User: Here is a chemical problem. The site on this target mixes greasy and charged groups: tryptophan, leucine, valine and methionine lie among asparagines, glutamines, a histidine and arginines, with an aspartate and lysines in nearby loops. A binder has to cover the greasy parts without stranding the polar ones. The target is a Retrotransposon Copia-like N-terminal domain-containing protein from Phaseoleae, and the binder is a nanobody.
Target sequence: MNEITPNMESYLYLHPSESSIVALVSPALDSNNYHSWSRSMITVLSAKNKVEFVNGNAPEPLKTDRMYGAWCRCNNMVVSWIVHSVSISIRQSILWMDKVEEIWSDLKSRYS
Starting nanobody: QVQLVESGGGSVQAGGSLRLSCAASGQTSGIFIIGWFRQAPGKEREGVAALLVSDGSTYYADSVKGRFTVSLDNAKNTVYLQMNSLKPEDTALYYCAAVSVGYGGSDGSPLFNYWGQGTQVTVSA

Structure prediction before any mutation:
């Protein structure tokens, strides 16, 4: 499996110093704060060059694509950031979803 | 790379208990979710229980709530599934699985990118 390392300008690049165990937005998403939470999340994700995962511009590549591994690591990083940025009750409903796009769409549908 | 090795499966009568173990080795620092799936013959694989490593919070499928407990022993890099009040419907191949933001993807799922080989649990009536 011949994986390619994305260049530093790509939205598939993960800076080695990024942490998966941090919340990007405080307070965490609850039933009352979706619009402020989502604006803040989009702002931080844009600064981290990851907004493509929530706006439909980072589709899952074919598993044979050399960027598949990089995509999965980025997807999982953004999932971890979302999981840490939502209330514990909301985590239960999204923990088993595979993709940021699915999670983001679900949260928008339920709380916007 | 992360390796997950399950143990503790077996046969038990309904109402009984089993404890499954999953030993994690390799580059485990990137794991942020670890847990258990199961697959019964002819059914899709389903999530059973999971633990968020950062704060230890736990999550369960409705069918197992109150009966199963997932826990983590950080010193041993081992996650456990304590299964009590077992029912014939719990008969399945149980997989340990992990979500890592570390090294690359694996079998079949972009989120859960590391999987064990599975351990069989059989519950007789």
């Amino acid at each position: 499996m011949n994986e390619i390392t994305p260049n530093m300008e790509s939205y598939l690049y993960l800076h080695p110093s990024e942490s998966s165990i941090v919340a990007l937005v405080s307070p965490a998403l609850d039933s009352n704060n979706y619009h402020s939470w989502s604006r803040s999340m989009i702002t931080v994700l844009s600064a981290k060059n990851k907004v493509e995962f929530v706006n439909g511009n980072a589709p899952e590549p074919l598993k044979t694509d050399r960027m598949y591994g990089a995509w999965c690591r980025c997807n999982n990083m953004v999932v971890s950031w979302i999981v840490h940025s939502v209330s514990i009750s909301i985590r239960q409903s999204i923990l088993w979803m595979d993709k940021v796009e699915e999670i983001w769409s679900d949260l928008k549908s339920r709380y916007s | 790379q992360v390796q997950l090795v399950e143990s503790g499966g077996g046969s038990v009568q309904a109402g009984g208990s089993l404890r499954l173990s999953c030993a994690a080795s390799g580059q485990t620092s990137g794991i942020f979710i670890i847990g258990w799936f199961r697959q019964a013959p002819g059914k899709e694989r389903e999530g059973v229980a999971a633990l968020l490593v950062s704060d230890g919070s736990t999550y369960y499928a409705d069918s197992v709530k109150g009966r199963f407990t997932v826990s983590l022993d950080n010193a041993k890099n081992t996650v456990y599934l304590q299964m009590n009040s077992l029912k014939p419907e719990d008969t399945a191949l149980y997989y340990c699985a992990a979500v890592s933001v570390g090294y690359g993807g694996s079998d079949g799922s972009p989120l859960f990118n590391y999987w064990g080989q599975g351990t069989q649990v059989t519950v007789s009536a």
How does the starting design approach this?

Expert: In the model, the binder's CDR2 carries much of the load. Its Ala50 rests on target Trp96, Leu52 on Val83 and His84, and Asp55 forms a salt bridge with target Arg91. CDR3 covers the region around target Asn76, Trp71 and Asp98, while Phe32 and Ile33 of CDR1 add greasy contacts. Residues are numbered sequentially along each chain, not by an antibody scheme. The structures are computed, not measured, and so is every verdict on binding, which rests on how a structure prediction model scores the interface.

User: Start with CDR3. Gly104 lies only lightly against target Arg73. What does G104E do?

Expert: Predicted binding is unchanged, so the working design stays as it is. Glutamate could in principle attract an arginine, but here it makes no steady contact with the target. A charge that doesn't settle against a partner probably has little to offer.

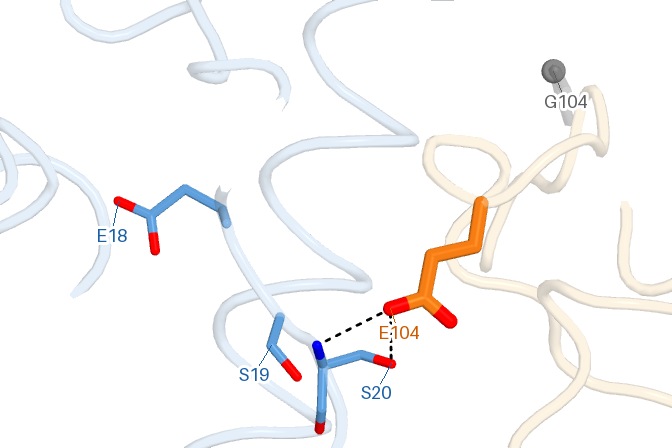
Close-up of G104E, with the old side chain in gray, the new one in orange and target residues Glu18, Ser19 and Ser20 in blue; the old binder is laid onto the new pose. Throughout, dashed lines are the polar contacts of just the one model drawn; some don't hold up in repeat predictions, and the text doesn't count them.

User: Pro110, also in CDR3, rests on target Trp71 and Asp98, and its backbone hydrogen-bonds to Asn76. What about P110G?

Expert: The model sees no real difference: predicted binding is unchanged, and proline stays. Gly110 keeps only a light touch on Asp98, and the binder's Ser109 loses its hydrogen bond to that residue. Next door, Leu111 now rests on Asn76 and gains a backbone hydrogen bond to Asp98. Those gains may offset the losses.

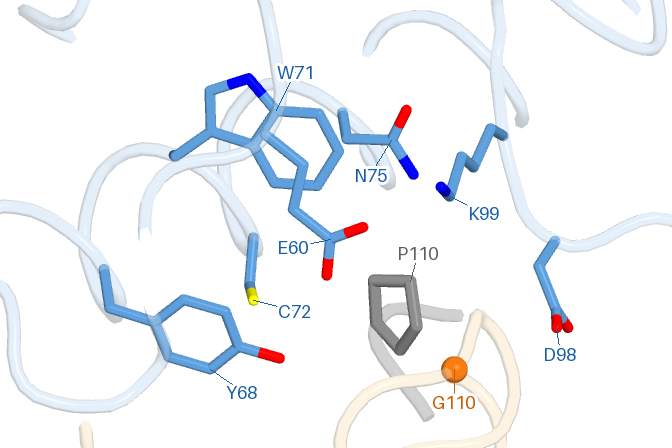
Close-up of P110G, with target residues including Trp71, Asp98 and Lys99.

User: Ala50 in CDR2 is a small residue against target Trp96. Would a big aromatic ring, A50W, cover more?

Expert: It covers more, yet predicted binding is reduced, and the mutation is dropped. Trp50 reaches both Leu95 and Trp96 of the target. The contacts alone don't explain the loss; one inference is that so large a side chain is hard to fit where alanine sat.

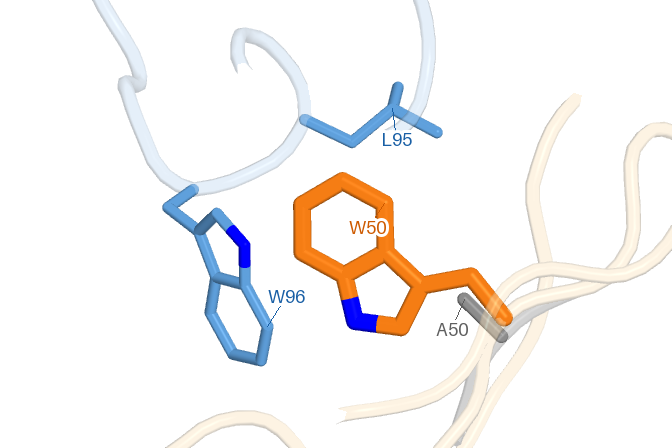
Close-up of A50W, with target residues Leu95 and Trp96.

User: Back to CDR3. Ser109 hydrogen-bonds to target Asp98. What if S109I makes it greasy?

Expert: Predicted binding is unchanged, and serine is kept. Ile109 lies against Asp98 without the hydrogen bond, and neighbouring Pro110 loses its own contact with that aspartate. Isoleucine brings more nonpolar surface but can't hydrogen-bond through its side chain, so the exchange may simply balance out.

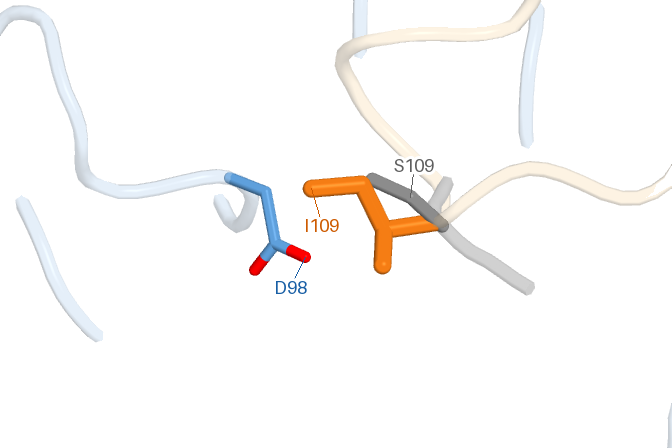
Close-up of S109I, with target residue Asp98.

User: Val101 sits against target Ser20, Asn76 and Met77. How does V101S fare?

Expert: This mutation is expected to hurt: predicted binding is reduced, and valine stays. Ser101 has only light contact with Ser20, Arg73 and Met77. Phe32 of the binder picks up Ser20, but that doesn't rescue the variant. Serine is smaller and more polar than valine, so it is probably a poorer match for greasy Met77.

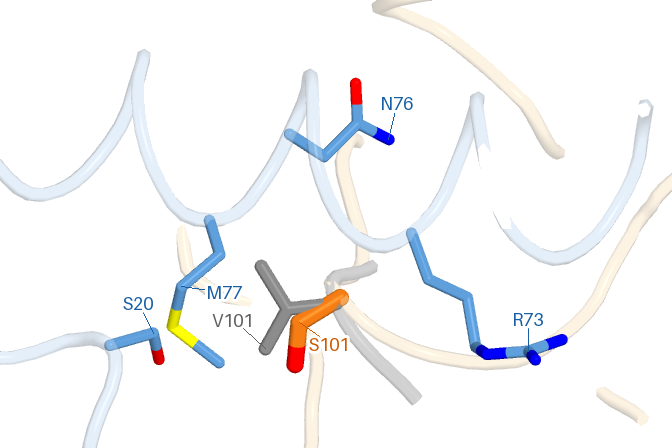
Close-up of V101S, with target residues Ser20, Arg73, Asn76 and Met77.

User: Now Tyr59 in CDR2, which lies over target Arg91, Gln92 and Leu95. What happens with Y59Q, trading an aromatic ring for an amide?

Expert: Predicted binding is improved, and Y59Q joins the working design. The Gln59 side chain hydrogen-bonds to the target backbone at Ile94 and Leu95 and rests on Gln92, Ser93, Leu95 and Trp96. Ala50 also gains Leu95. There are costs: Leu52 leaves His84, Ser54 leaves Ile21, and Tyr60 loses its backbone hydrogen bond to Gln92. The likely benefit is that an amide can satisfy polar backbone groups while still covering nearby side chains.

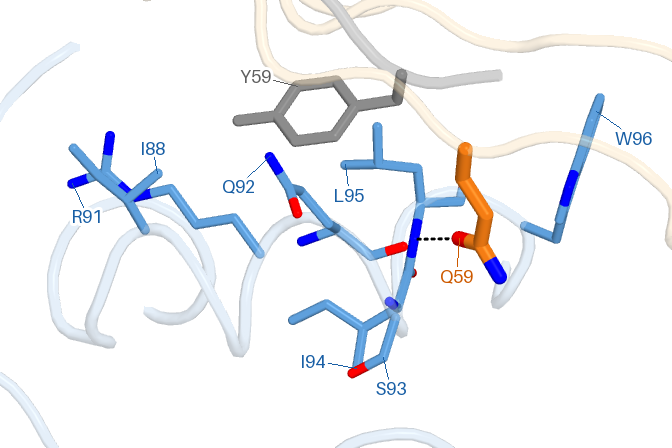
Close-up of Y59Q, with target residues including Gln92, Ser93, Ile94, Leu95 and Trp96.

User: With Gln59 in place, Ser54 in CDR2 still hydrogen-bonds to target His84. Does S54K extend that reach?

Expert: It reaches further, touching Ile21 as well as His84, but predicted binding is far lower, and the working design keeps serine. The hydrogen bond to His84 is gone. Lysine also brings a positive charge close to a histidine, which can itself become positively charged, so repulsion is a plausible part of this large loss.

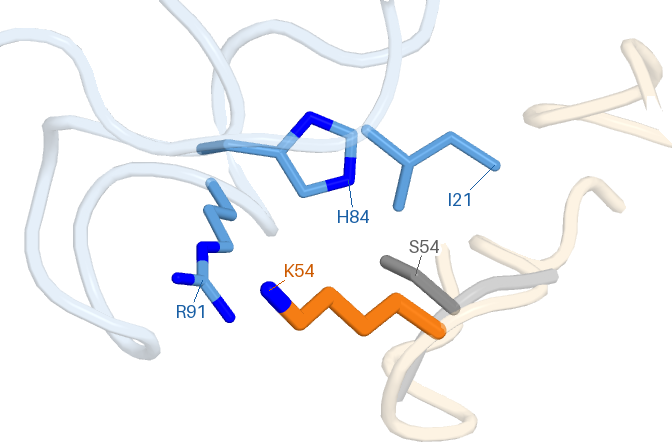
Close-up of S54K, with target residues Ile21, His84 and Arg91.

User: Pro110 again, this time in the design with Gln59. It touches target Trp71 and Asp98, with a backbone hydrogen bond to Asn76. What does P110V do?

Expert: Predicted binding is unchanged, and proline remains. Val110 still rests on Trp71 but gives up Asp98 and the backbone hydrogen bond. Keeping a nonpolar side chain against the tryptophan may help it hold level, though glycine also held level here without that contact, in the earlier background.

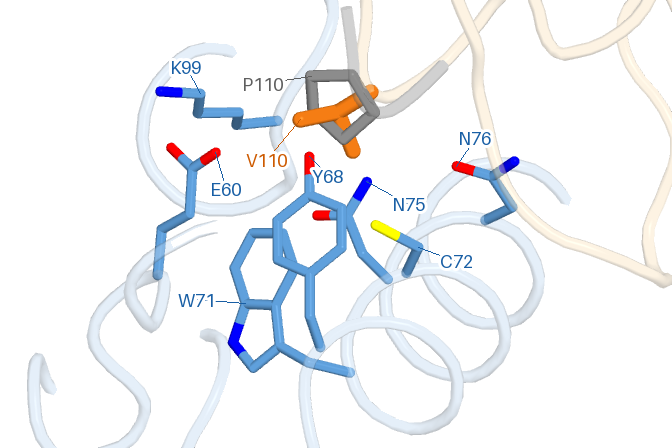
Close-up of P110V, with target residues including Trp71, Asn76 and Lys99.

User: Tyr103 in CDR3 comes only just within reach of target Arg73. Is a larger ring useful, as in Y103W?

Expert: Not according to the model, which leaves predicted binding unchanged; tyrosine stays. Trp103 has the same slight contact with Arg73, while Val101 regains a contact with Asn76. One aromatic ring has replaced another at the edge of the interface, so a small effect is unsurprising.

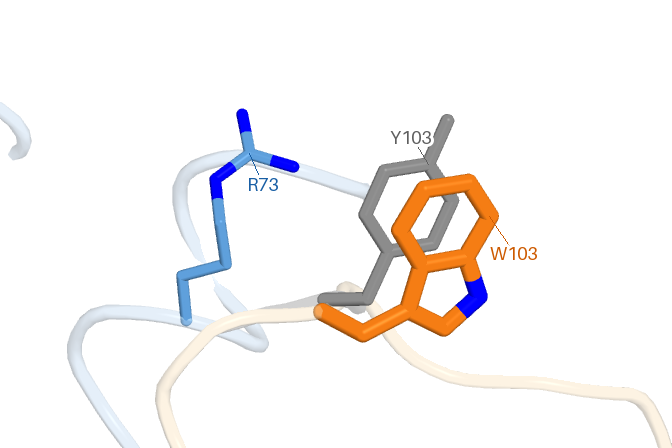
Close-up of Y103W, with target residue Arg73.

User: Gly105, close by in the same loop, grazes target Tyr68. And G105S?

Expert: Serine makes no steady contact with the target, though Val101 again rests on Asn76. Predicted binding is unchanged, so glycine is kept. A small polar side chain that finds no partner probably neither gains nor costs much.

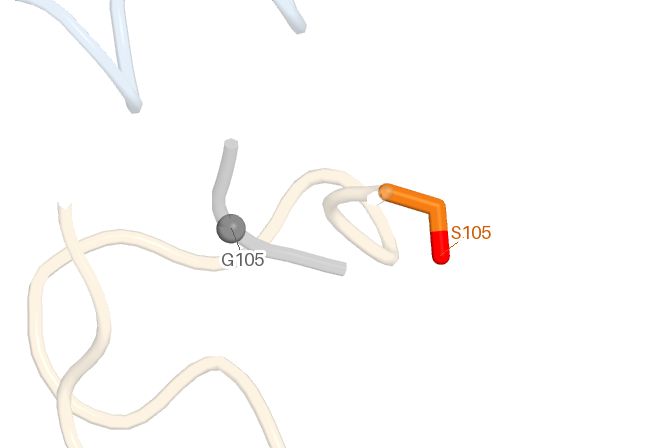
Close-up of G105S, with the old binder laid onto the new pose and no target residue close enough to be drawn.

User: In CDR2, Thr58 makes light contact with target Gln92 and Leu95, right beside Gln59. What if T58G removes its side chain?

Expert: Here the model is emphatic: predicted binding is greatly reduced, and threonine stays. Gly58 keeps a faint contact with Gln92 only. Ala50 loses Leu95 and Leu111 loses Val79, even though Leu52 gains Arg91 and Gln59 gains a hydrogen bond to the backbone of Gln92. Such modest direct contacts don't account for so large a drop. Glycine's extra flexibility may unsettle this stretch of CDR2, but that is an inference.

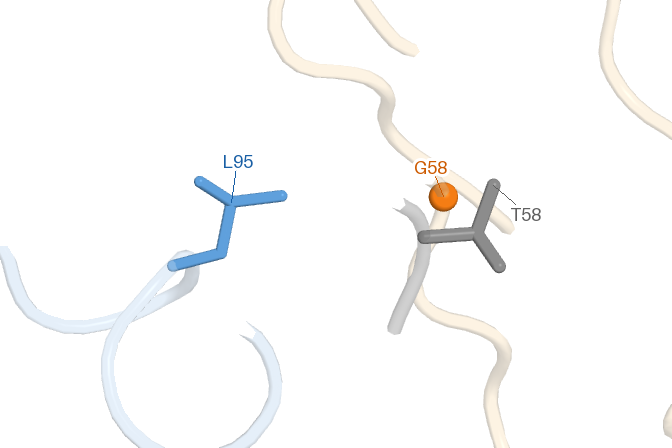
Close-up of T58G, with target residue Leu95.

User: Ser100 in CDR3 uses its backbone to hydrogen-bond to target Asn76. Does S100K matter, given that the contact isn't through the side chain?

Expert: Predicted binding is unchanged, and serine stays. The backbone hydrogen bond disappears, leaving Lys100 lightly against Asn76, and Ser109 loses its hydrogen bond to Asp98. In return, Gln59 hydrogen-bonds to the backbone of Trp96. That new polar contact may make up for the others.

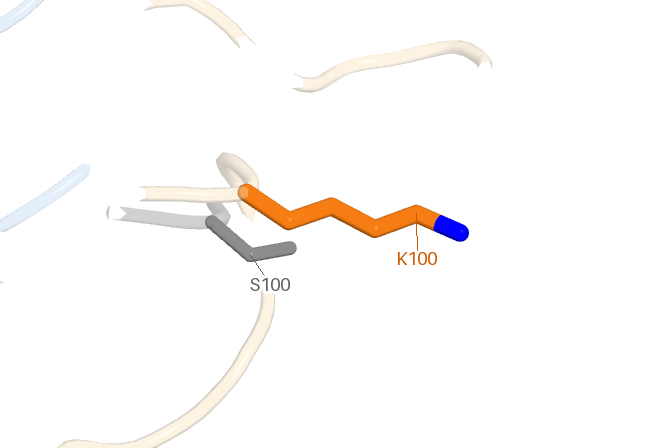
Close-up of S100K, with no target residue close enough to be drawn.

User: Let me test Gln59 itself. It hydrogen-bonds to the target backbone at Ile94 and Leu95 and covers Gln92, Ser93, Leu95 and Trp96. What about a greasy replacement, Q59I?

Expert: That is expected to hurt, with predicted binding reduced, so glutamine holds its place. Ile59 still covers Gln92, Leu95 and Trp96, but its side chain can't form hydrogen bonds. Elsewhere, Ala50 loses Leu95 and Ser109 loses its bond to Asp98. New contacts from Leu52 to Arg91 and Val99 to Asn76, plus a backbone hydrogen bond from Thr58 to Gln92, don't compensate. The likely lesson is that nonpolar cover alone is not enough at this position.

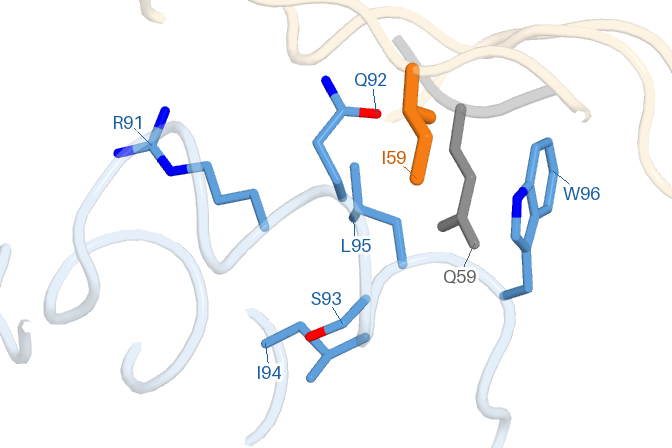
Close-up of Q59I, with target residues including Gln92, Ser93, Ile94, Leu95 and Trp96.

User: Gly102 in CDR3 lies faintly against target Arg73. Does a negative charge help there, as G102D?

Expert: The model favors it: predicted binding is improved, and G102D is carried forward alongside Y59Q. Asp102 itself still has only a light contact with Arg73, and no salt bridge appears. Phe32 gains a contact with Asn76. Attraction between opposite charges is a reasonable explanation, but the contacts don't prove it.

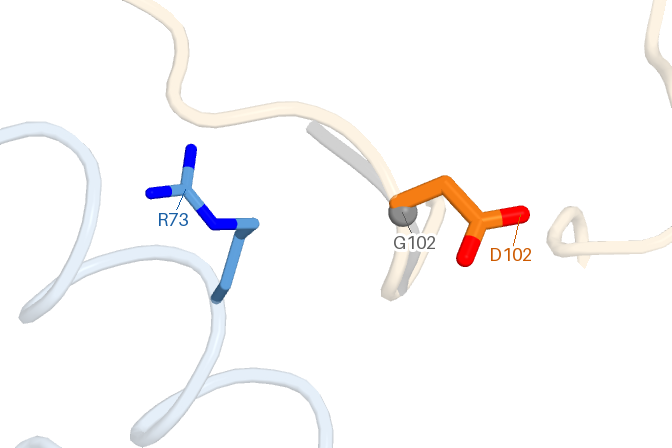
Close-up of G102D, with target residue Arg73.

User: Leu111 sits against target Val79 and Asp98, with a backbone hydrogen bond to Asn76. What happens if L111G strips the side chain away?

Expert: Predicted binding is improved again, and L111G joins the working design. Gly111 loses the greasy contacts but keeps its backbone hydrogen bond to Asn76 and adds one between its backbone and that of Asp98. Pro110 gains Lys99 while losing its own backbone hydrogen bond to Asn76. Plausibly, removing a nonpolar side chain from beside a charged aspartate lets the backbone come into play.

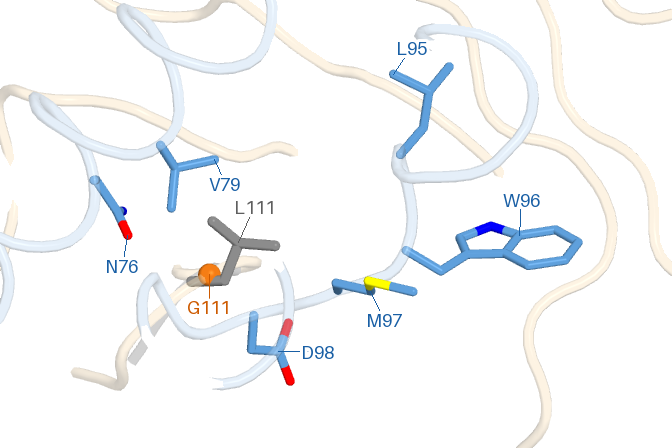
Close-up of L111G, with target residues including Asn76, Val79 and Asp98.

User: Asp55 in CDR2 holds target Arg91 in a salt bridge. What does reversing the charge do, as D55K?

Expert: Predicted binding is reduced, and aspartate stays. Lys55 lies against His84 and Arg91, putting like charges close together where opposite ones had paired. Ser57 gains Arg91, and Tyr103 gains Gly69 and Arg73, but these additions don't offset the damage. Repulsion in place of attraction is the likely reason.

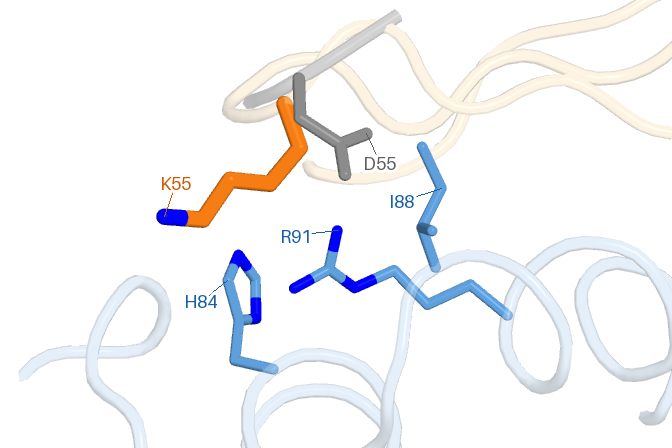
Close-up of D55K, with target residues His84, Ile88 and Arg91.

User: Ser100 once more, now alongside Asp102 and Gly111. Its backbone still hydrogen-bonds to target Asn76. And S100F?

Expert: This time predicted binding is reduced, and serine is retained. Phe100 touches Asn76 only lightly and the backbone hydrogen bond is lost. Gly111 also loses its backbone bond with Asp98, and Phe32 trades Asn76 for Val83 and His84. Losing the Ser100 bond can't be the whole story, because S100K lost it too without a predicted penalty, albeit in an earlier design. A bulky greasy ring with little to cover is a possible contributor.

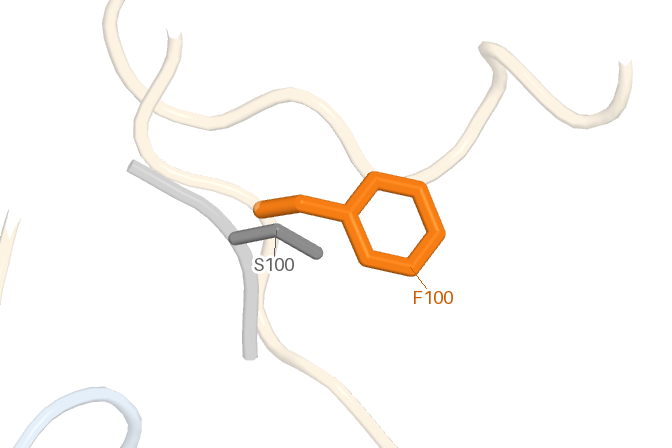
Close-up of S100F, with no target residue close enough to be drawn.

User: Ser106, further along CDR3, brushes target Met1 and Lys63. Does the longer S106Q gain anything?

Expert: It gains a firmer contact with Met1 and gives up Lys63, but predicted binding is unchanged. Serine stays. An amide against a greasy methionine is a middling match, which may be why the extra contact adds no clear benefit.

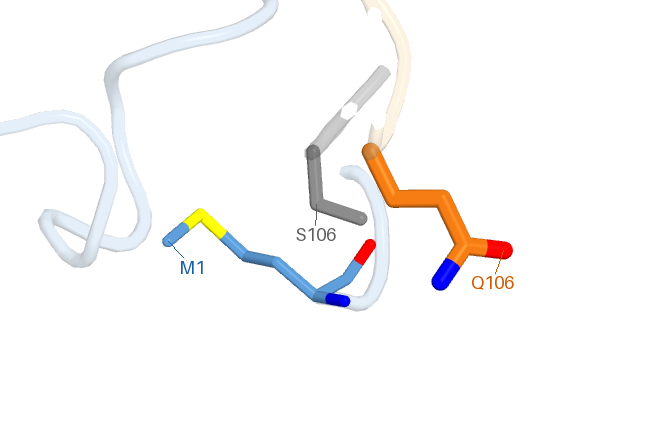
Close-up of S106Q, with target residue Met1.

User: And Ser57 in CDR2, lightly placed near target Ile88, Arg91, Gln92 and Leu95? S57T would add just a methyl group.

Expert: Predicted binding is unchanged, so serine is kept. Thr57 sits more closely on Arg91 and Gln92 but no longer touches Ile88 or Leu95. The change is small and conservative, and its gains and losses may cancel.

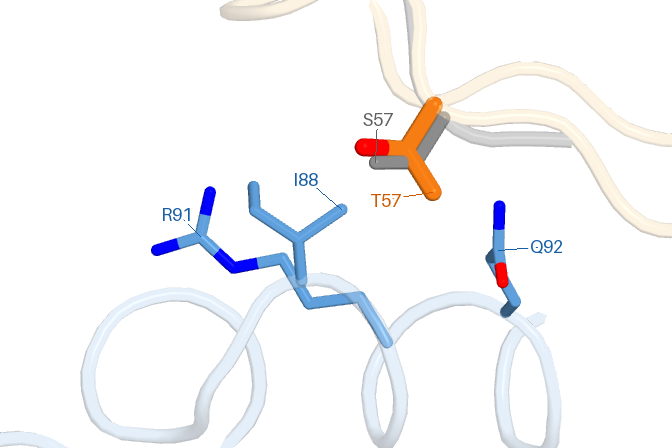
Close-up of S57T, with target residues Ile88, Arg91 and Gln92.

User: Where does that leave the working design?

Expert: The best design overall carries Y59Q, G102D and L111G, and its predicted binding is far better than that of the starting nanobody.
Final nanobody: QVQLVESGGGSVQAGGSLRLSCAASGQTSGIFIIGWFRQAPGKEREGVAALLVSDGSTQYADSVKGRFTVSLDNAKNTVYLQMNSLKPEDTALYYCAAVSVDYGGSDGSPGFNYWGQGTQVTVSA
Its modelled interface is confident. Gln59 keeps its hydrogen bonds to the target backbone, Asp55 its salt bridge with Arg91, and Ser54 its hydrogen bond to His84. Val101 covers Ser20, Asn76 and Met77, while Gly111 uses its backbone to engage Asn76 and Asp98. Whether it really binds is unknown.

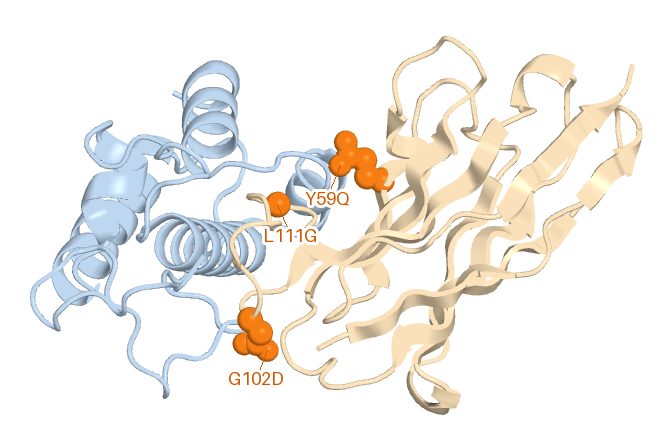
The whole final complex, with the target in pale blue, the binder in pale orange and the side chains that differ from the start as orange spheres.

User: So what does this target want from a binder?

Expert: The predictions favor a CDR2 that is polar where it meets polar groups. Position 59 wants a side chain that can hydrogen-bond to the target backbone around Ile94 and Leu95 while covering Trp96; glutamine is favored over both tyrosine and isoleucine. Position 55 wants a negative charge for Arg91, and position 54 a small polar residue near His84. Lysine is disfavored at both. Position 50 favors alanine over tryptophan, and position 58 favors threonine over glycine, though the contacts don't fully explain why.

In CDR3, position 101 favors a nonpolar side chain such as valine against Met77. Aspartate is favored at 102, near Arg73, but the benefit doesn't extend to any acid nearby, since glutamate at 104 changes nothing. At 111, glycine is favored over leucine, probably because backbone bonding matters more there than greasy cover. Position 100 tolerates lysine but not phenylalanine, with the caveat that they were tried in different designs. Positions 103 to 106, 109 and 110 tolerate the changes tried, as does 57 in CDR2, so they offer little leverage on this evidence.

The things to avoid are positive charge facing His84 and Arg91, bulk where a small residue already fits, and greasy side chains that replace useful hydrogen bonds. More contact isn't automatically better: A50W and S54K both reach more of the target, and both are predicted to bind less well.